The starting design was an antibody Fv modelled against a DUF1816 domain-containing protein from Cyanophyceae. All structures and binding changes described here came from computational predictions, and none was measured.

Target sequence: MHSTETITEPLELAWWVEIMTVFPRCSYFFGPFMSAEEADRSKAGYIEDLEQEGSQVMFAQVKWCQPPELTIVEHQVFSKG

Starting design: VH: QVQLVQSGAEVKKPGESVKVSCKASGYTFTNYFMHWVRQAPGQGLEWMGWIYARQDRTQYNEKFKGRVTITADKSTSTAYMELSSLRSEDTAVYYCARTYGGPLYWGQGTTVTVSS VL: DIQMTQSPSSLSASVGDRVTITCKASQNISNFLAWYQQKPGKAPKLLISSYIPSVSGVPSRFSGSGSGTDFTLTISSLQPEDFATYFCQQFRSSPLTFGQGTKVEIK

Folding the sequences together gives this model.
């Protein structure tokens, strides 16, 4: 156990851009946004940023949610698509 | 416990500006939108705008067309709303409100009276 | 802008009555709607939000229903402390907008 654990603060219930990547398999949440339209306009920029960092984007969507955290490491893929 | 404490009542003349403060406690100030909403005497509620302090993002109601400025001081967990070029119809109670989806926690209100 | 229209503008009822207030949105807002109670001289108080199953400190006699454009606030058995003005509010899109209010008075 690491002796200096980070305490995760609650995140806003709002519109977020969720982007899932392949290798590493992660979900990223960008936001929060007050409107779906604002989130949608920002989506392409986040995809470009992740791709420039070497990530392969699987999908991106605008979602009303309260993310548990900004980056989630996903479970292993059940099948190769 | 979430608490929003606003500055005291103001009396202004047409053409002047007013700046209302809203000090937040009991939560992480930068994690949530802060809204400003006003209510003229005997009238309904009117949304003025919001700030998301972590990223210095704002959005304003177009009806105010550059007369409203919303800012925040992260070091003191305080949001501000400044309304310029005041008119008699700006007489209202001004509220700050922290969201969870929509406005959930409200300040006590600040009465602004604009009279000649 | 999404217009929120409440009905009625005011009503009088007796303690114990079932009270129904309606709110119509000019566009589909799905379930992005909240209800507030406001007493004179006080800030609005959240009663019902689609994303908060049980708002702390709100009696169970208050309930909300509806989706799309038609929404209802119901007070199942009106109490003396329920004299207030009630507002609906949409949070589907900017600008955020409120209904004009419904004043509830006791006979």
């Amino acid at each position: 156990m690491h002796s200096t654990e980070t305490i995760t603060e609650p995140l806003e219930l709002a519109w977020w851009v969720e982007i899932m990547t392949v290798f590493p398999r992660c979900s990223y949440f960008f936001g929060p946004f007050m409107s779906a339209e604002e989130a949608d306009r920002s989506k392409a920029g986040y995809i470009e940023d992740l791709e420039q960092e070497g990530s392969q984007v699987m999908f991106a969507q605008v979602k009303w949610c309260q993310p548990p955290e900004l980056t989630i490491v996903e479970h292993q893929v059940f099948s190769k698509g | 416990q979430v608490q929003l404490v606003q500055s005291g009542a103001e009396v202004k003349k047409p053409g002047e500006s007013v700046k209302v403060s809203c000090k937040a406690s009991g939560y992480t100030f930068t994690n949530y939108f802060m809204h400003w909403v006003r209510q003229a005497p005997g009238q309904g509620l009117e949304w003025m705008g919001w700030i998301y302090a972590r990223q210095d993002r704002t959005q304003y109601n177009e009806k105010f067309k550059g007369r409203v400025t919303i800012t925040a001081d992260k070091s003191t967990s305080t949001a501000y709303m400044e309304l310029s070029s005041l008119r008699s119809e700006d007489t209202a109670v001004y509220y700050c409100a922290r969201t969870y989806g929509g406005p959930l926690y409200w300040g006590q209100g600040t009465t602004v009276t604009v009279s000649s | 802008d999404i217009q929120m229209t409440q009905s009625p503008s005011s009503l009088s009822a007796s303690v114990g009555d079932r009270v129904t207030i309606t709110c119509k949105a000019s566009q589909n807002i799905s379930n992005f709607l909240a209800w507030y109670q406001q007493k004179p001289g006080k800030a609005p108080k959240l009663l019902i939000s689609s994303y908060i199953p049980s708002v702390s400190g709100v009696p169970s006699r208050f309930s909300g229903s509806g989706s799309g454009t038609d929404f209802t606030l119901t007070i199942s058995s009106l109490q003396p402390e329920d004299f207030a003005t009630y507002f609906c509010q949409q949070f589907r899109s900017s600008p955020l907008t409120f209904g004009q209010g419904t004043k509830v008075e006791i006979k």

Numbering runs sequentially along each chain, not by an antibody scheme. Binder residues are marked VH or VL, and unmarked residues belong to the target.

VH lay across two target loops. CDR-H1 and CDR-H3 met the stretch from Glu9 to Leu13, where VH Phe33 and VH Thr99 hydrogen-bonded to Glu12. CDR-H2, helped by VH Phe33 and VH His35, covered Pro32 to Met34. VL rested aromatic side chains against Leu13 and the strand residues Trp15 and Trp64.

Round 1 introduced VH Y100L in CDR-H3, and the predicted verdict was a greatly impaired binder. The tyrosine had lain against Leu13 and Gln66 and hydrogen-bonded to the latter. With leucine, the complex could not be modelled reliably. Leucine offers neither a flat ring nor a polar tip, and either loss may have mattered.

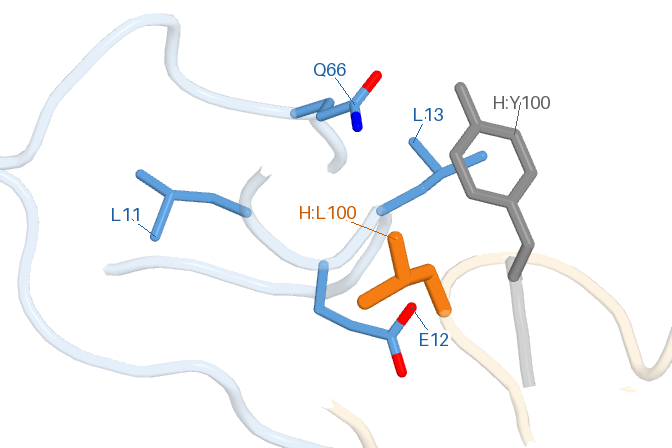
VH Y100L laid onto the earlier design's pose near Leu13 and Gln66, with the old side chain gray, the new one orange and target residues blue. These views use one predicted model apiece and draw its polar contacts as dashes; the text counts only contacts that most of the models share.

In round 2, VH Y32H in CDR-H1 was predicted to benefit binding. Tyrosine had simply rested against Glu12. Histidine kept that contact and hydrogen-bonded to both Glu12 and the Pro10 backbone, while the VH Thr28 backbone gained a bond to Glu9. A compact ring with polar nitrogens apparently suited this acidic loop. The mutation was carried forward.

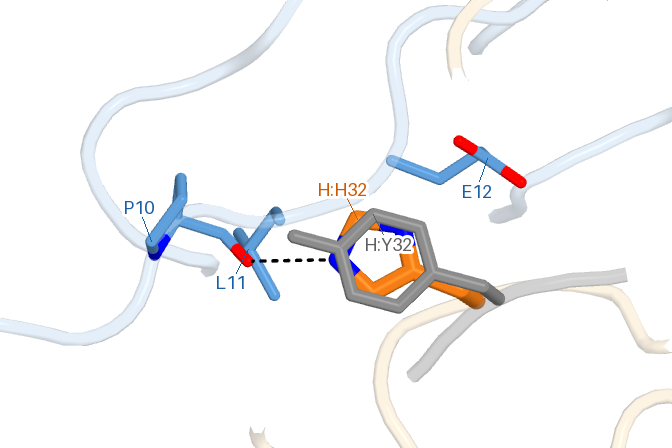
VH Y32H beside Pro10, Leu11 and Glu12.

Round 3 evaluated VH W50F in CDR-H2, which was computed to bind more strongly than the best design so far. Both rings sat against Met34, so the contacts did not explain the gain, though the smaller ring may have fitted the methionine more comfortably. This mutation was also kept.

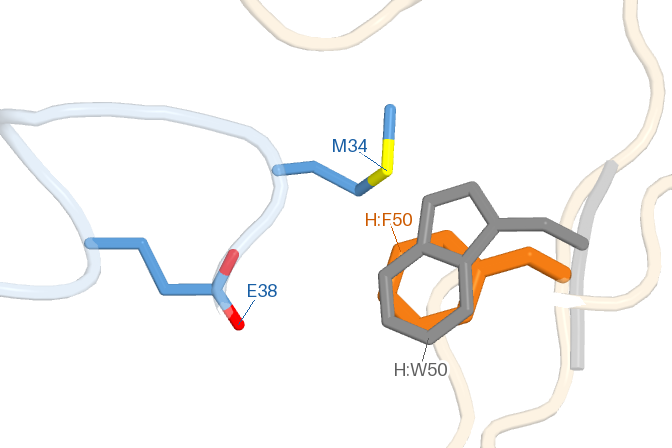
VH W50F with Met34 and Glu38.

According to the prediction, round 4's VL Y51I variant bound about as well as the best design so far. The CDR-L2 tyrosine had pressed against Leu13 and Trp64, whereas isoleucine only grazed them. New contacts from VH Asn31 to Leu11 and the Glu12 backbone may have compensated. Tyrosine stayed.

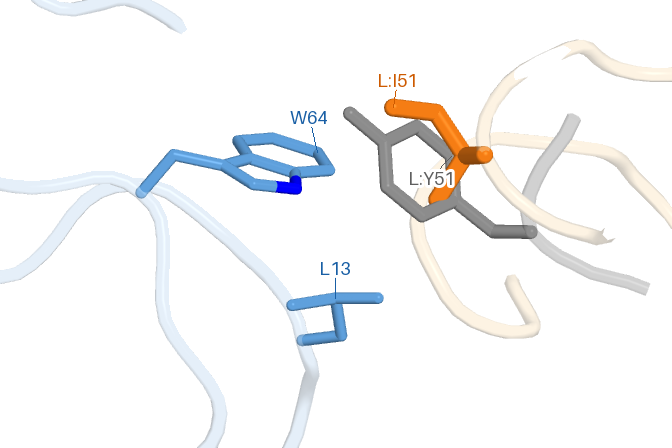
VL Y51I next to Leu13 and Trp64.

Round 5 brought VH Y27K in CDR-H1, with a predicted verdict of severely impaired binding. The tyrosine had only brushed Glu9, yet the lysine variant had no dependable placement on the target. An aromatic residue here often supports the fold of CDR-H1, which might have outweighed any attraction between lysine and glutamate.

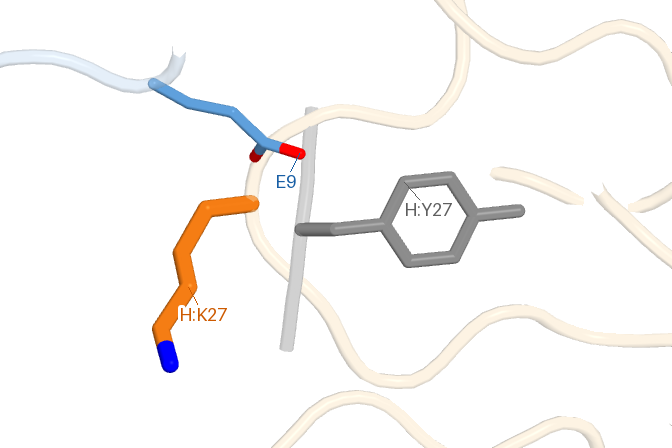
VH Y27K laid onto the earlier design's pose near Glu9.

For modelled binding, round 6's VH G101N in CDR-H3 was harmful. Glycine by then made only light contact with Glu12, Leu13 and Trp64, and asparagine skimmed Leu13 and Gln66. VL Ser94 gained contact with Met34, but VH Asn31 lost its bond to the Pro10 backbone and VH His32 no longer nestled against Glu12. The added side chain seems to have shifted CDR-H1's seating.

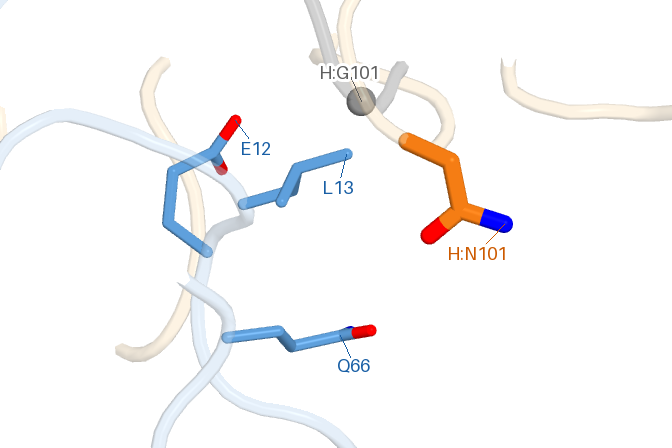
VH G101N with Glu12, Leu13 and Gln66.

Round 7 evaluated VH R57V in CDR-H2, and predicted binding was far weaker. Arginine had hydrogen-bonded to the Pro32 backbone and formed a salt bridge with Glu38 on the target's helix. No credible bound arrangement emerged for valine, which is too short and nonpolar to do either job.

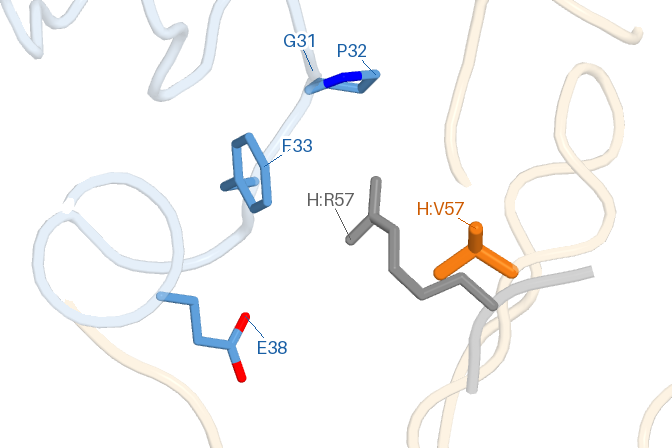
VH R57V near Pro32 and Glu38.

In round 8, the VL S93N variant was predicted to bind much like the best design so far. The CDR-L3 serine had lightly touched Met34, Ser35 and Glu37, and asparagine brushed just the last two. VH Thr28 lost a hydrogen bond to Glu9 at no evident cost. Serine was retained.

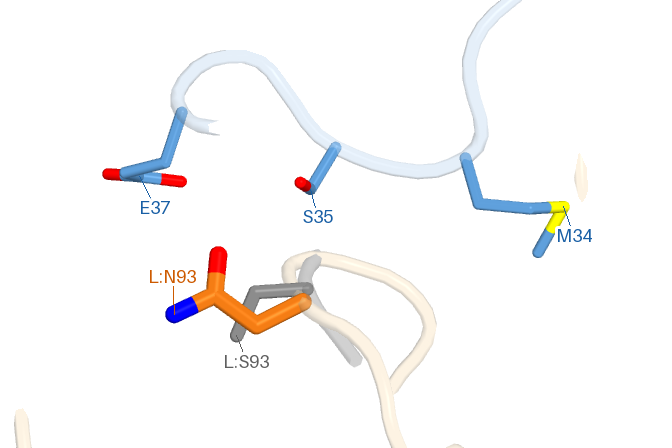
VL S93N beside Met34, Ser35 and Glu37.

Round 9's variant, VL F32Y in CDR-L1, had a computed verdict of impaired binding. Phenylalanine had contacted both Trp15 and Trp64, but tyrosine kept only Trp15. The added hydroxyl probably sat poorly on this hydrophobic patch and displaced the ring.

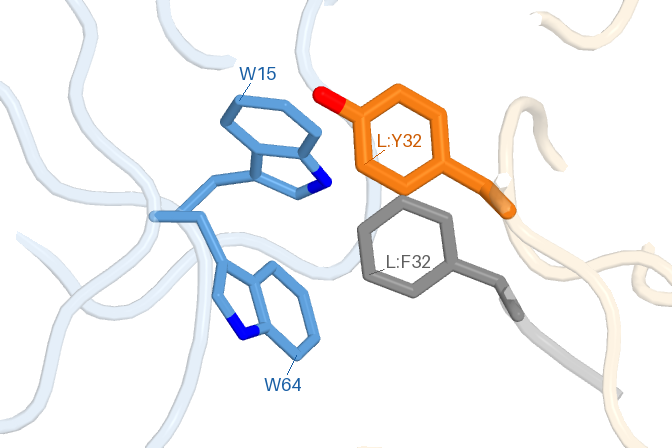
VL F32Y with Trp15 and Trp64.

In round 10, VL R92N in CDR-L3 was predicted to harm binding. Arginine had formed a salt bridge with Glu37, while the shorter, neutral asparagine made only glancing contact with Met34, Ser35 and Glu37. Losing the charge pair was the likely cause.

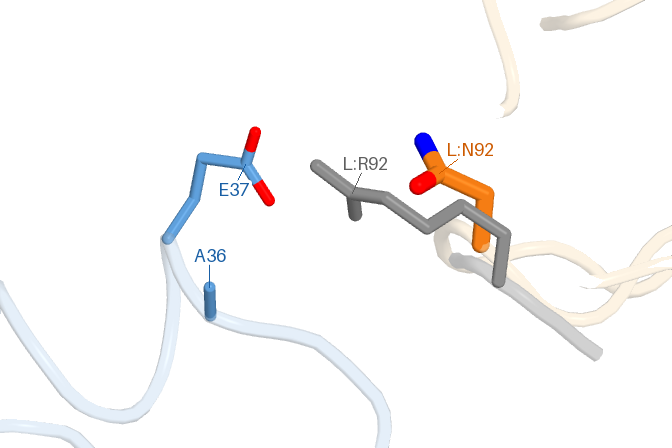
VL R92N near Ala36 and Glu37.

Round 11 evaluated VL S93Q, whose predicted binding roughly matched that of the best design so far. Glutamine grazed Met34 and Ser35 without retaining serine's slight contact with Glu37, and VH Thr28 again lost a bond to Glu9. With neither amide helping, this looked like a peripheral position, and serine stayed.

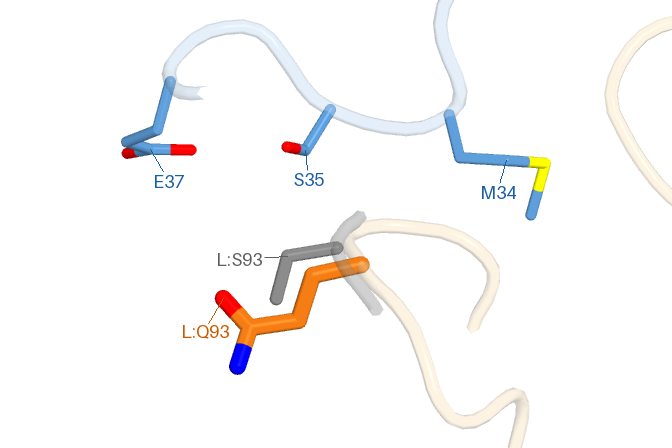
VL S93Q beside Met34, Ser35 and Glu37.

The prediction for round 12 had VL R92D binding far worse than the best design so far. Aspartate replaced the arginine that paired with Glu37, and no trustworthy model of the complex resulted. Together with the asparagine variant, this suggested that removing the positive charge was costly and putting a negative one near Glu37 costlier still.

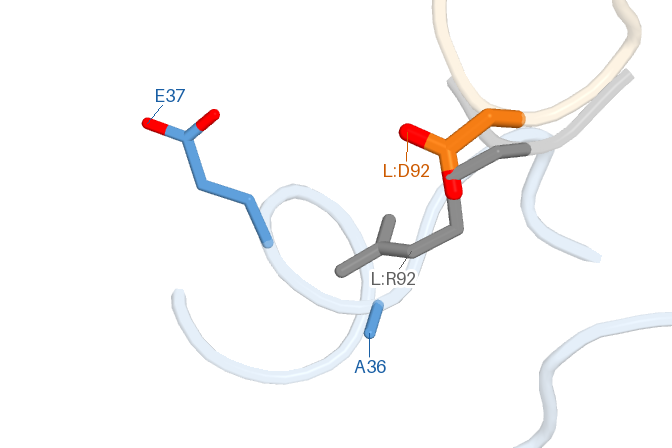
VL R92D near Ala36 and Glu37.

Round 13 introduced VH H35N in CDR-H1, and the predicted verdict was a roughly equivalent binder. Histidine had sat against Met34, which asparagine scarcely reached, and the VH Thr28 backbone lost its bond to Glu9. The nearby rings of VH Phe33 and VH Phe50 may have covered the methionine well enough. Histidine remained.

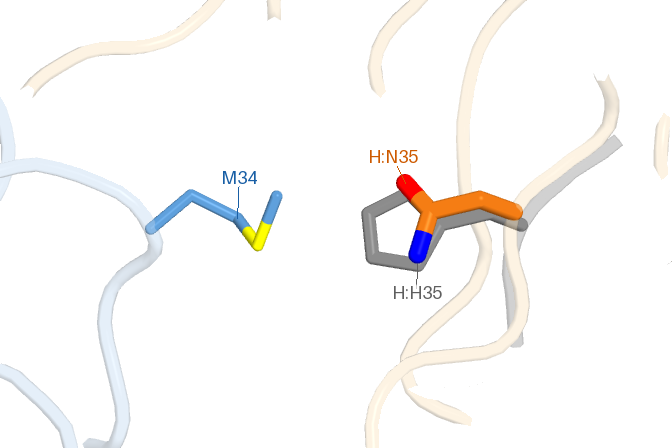
VH H35N next to Met34.

For predicted binding, round 14's VH Y52N in CDR-H2 was very harmful. The tyrosine had rested on Pro32, and the asparagine variant could not be placed with confidence. Aromatic rings pair well with proline, and a small amide presumably could not replace that surface.

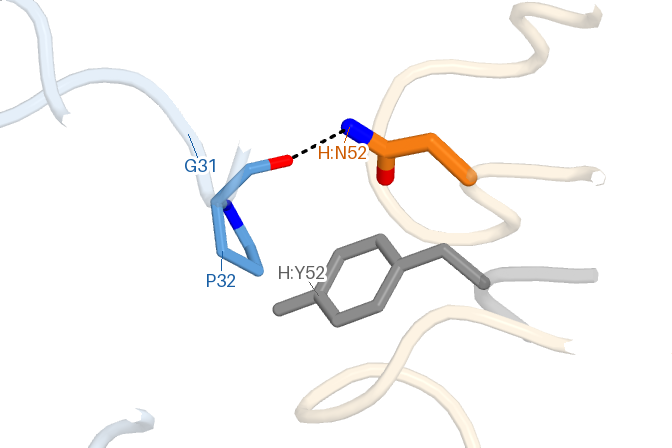
VH Y52N with Gly31 and Pro32.

Round 15 evaluated VH N31R in CDR-H1, which was computed to bind more weakly than the best design so far. Asparagine had hydrogen-bonded to the Pro10 backbone. Arginine lay against Leu11 instead, and VH His32 lost its close fit with Glu12. Despite the nearby glutamates, a short backbone-binding side chain seemed to serve better than a long cation.

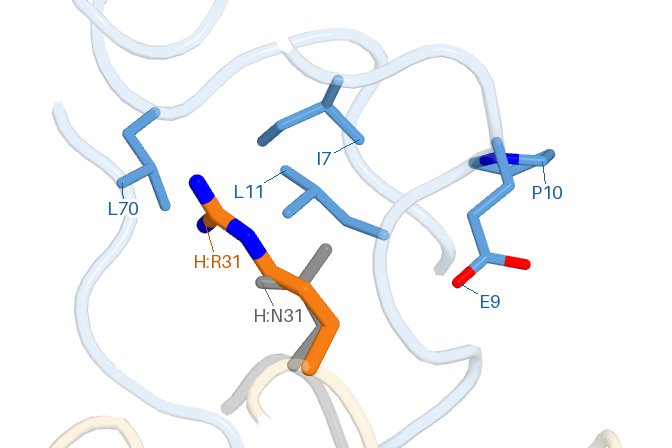
VH N31R among Glu9, Pro10 and Leu11.

According to the prediction, round 16's VH R98S variant bound worse than the best design so far. The arginine, at the base of CDR-H3, had only skimmed Glu9, and serine made no lasting target contact. VH His32 bonded to the Pro10 backbone in this model, but bonds from the VH Thr28 backbone to Glu9 and from VH Gln55 to the Gly31 backbone were lost. Arginine may have braced the binder's loops or complemented the target's negative charge.

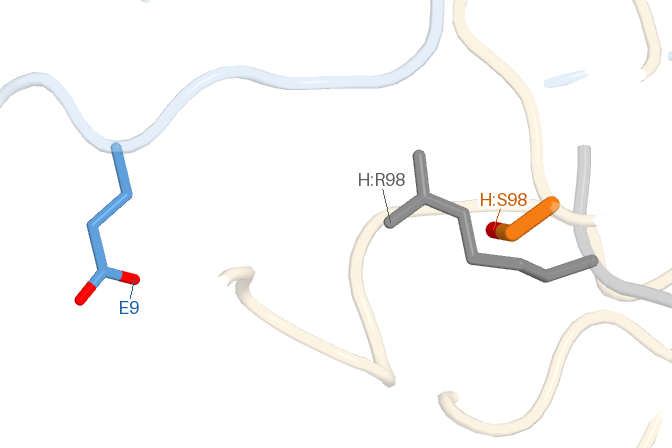
VH R98S near Glu9.

Round 17 introduced VH P103A in CDR-H3, and the predicted verdict was an improved binder. Neither residue made sustained contact with the target. Elsewhere, VH Asn31 gained contact with Leu11 and a backbone-to-backbone bond with Glu12, while the VH Thr28 backbone lost its bond to Glu9. Relaxing the proline's constraint may have let the loops settle differently, although VH Asn31 had made the same gains in round 4 without a net benefit. The mutation was carried forward.

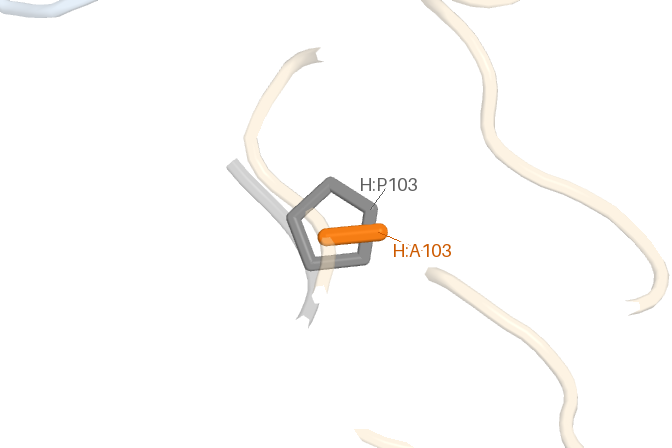
VH P103A, with no target residue close enough to be drawn.

In round 18, VH Y52F was predicted to be detrimental to binding. Phenylalanine rested on Pro32 as tyrosine had, and VL Ser94 gained contact with Met34, so the contacts left the decline unexplained. Considered alongside the larger drop with asparagine, it suggested that the ring mattered and that the hydroxyl added something too.

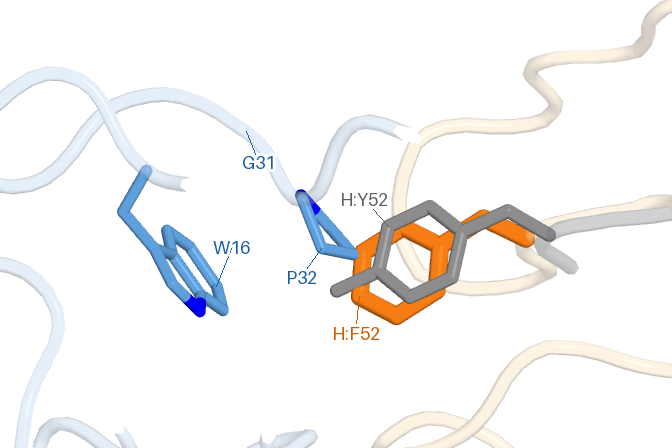
VH Y52F with Trp16, Gly31 and Pro32.

The best design overall combined VH Y32H, W50F and P103A. It was predicted to bind far better than the starting design, with moderate confidence in the modelled interface.

Final design: VH: QVQLVQSGAEVKKPGESVKVSCKASGYTFTNHFMHWVRQAPGQGLEWMGFIYARQDRTQYNEKFKGRVTITADKSTSTAYMELSSLRSEDTAVYYCARTYGGALYWGQGTTVTVSS VL: DIQMTQSPSSLSASVGDRVTITCKASQNISNFLAWYQQKPGKAPKLLISSYIPSVSGVPSRFSGSGSGTDFTLTISSLQPEDFATYFCQQFRSSPLTFGQGTKVEIK

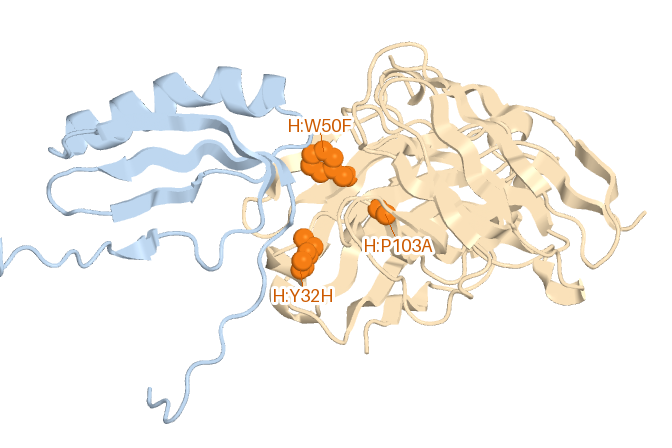
The whole final complex, with the target pale blue, the binder pale orange and side chains that differ from the start as orange spheres.

On the Glu9 to Glu12 loop, the predictions favored compact hydrogen-bonding side chains, notably VH Asn31 and VH His32, alongside VH Thr28 and VH Thr99. At Pro32 and Met34 they favored aromatic cover from VH Phe33, VH Phe50 and VH Tyr52, with the hydroxyl of the last retained. The tryptophan patch suited the nonpolar ring of VL Phe32, with VL Phe91 also against Trp64. Near the acidic helix, they favored long positive side chains: VL Arg92 for Glu37, and VH Arg57, which bonded to the Pro32 backbone and in some models reached Glu38.

The predictions also favored keeping VH Tyr27, Arg98, Tyr100 and Gly101, although none was a main contact in the final model, and preferred alanine to proline at VH position 103. VH position 35 and VL positions 51 and 93 tolerated the substitutions tried. The changes to avoid were those that put negative charge near Glu37, stripped away the arginines or the VH tyrosines at 27, 52 and 100, added a hydroxyl against the tryptophans, or enlarged VH positions 31 and 101.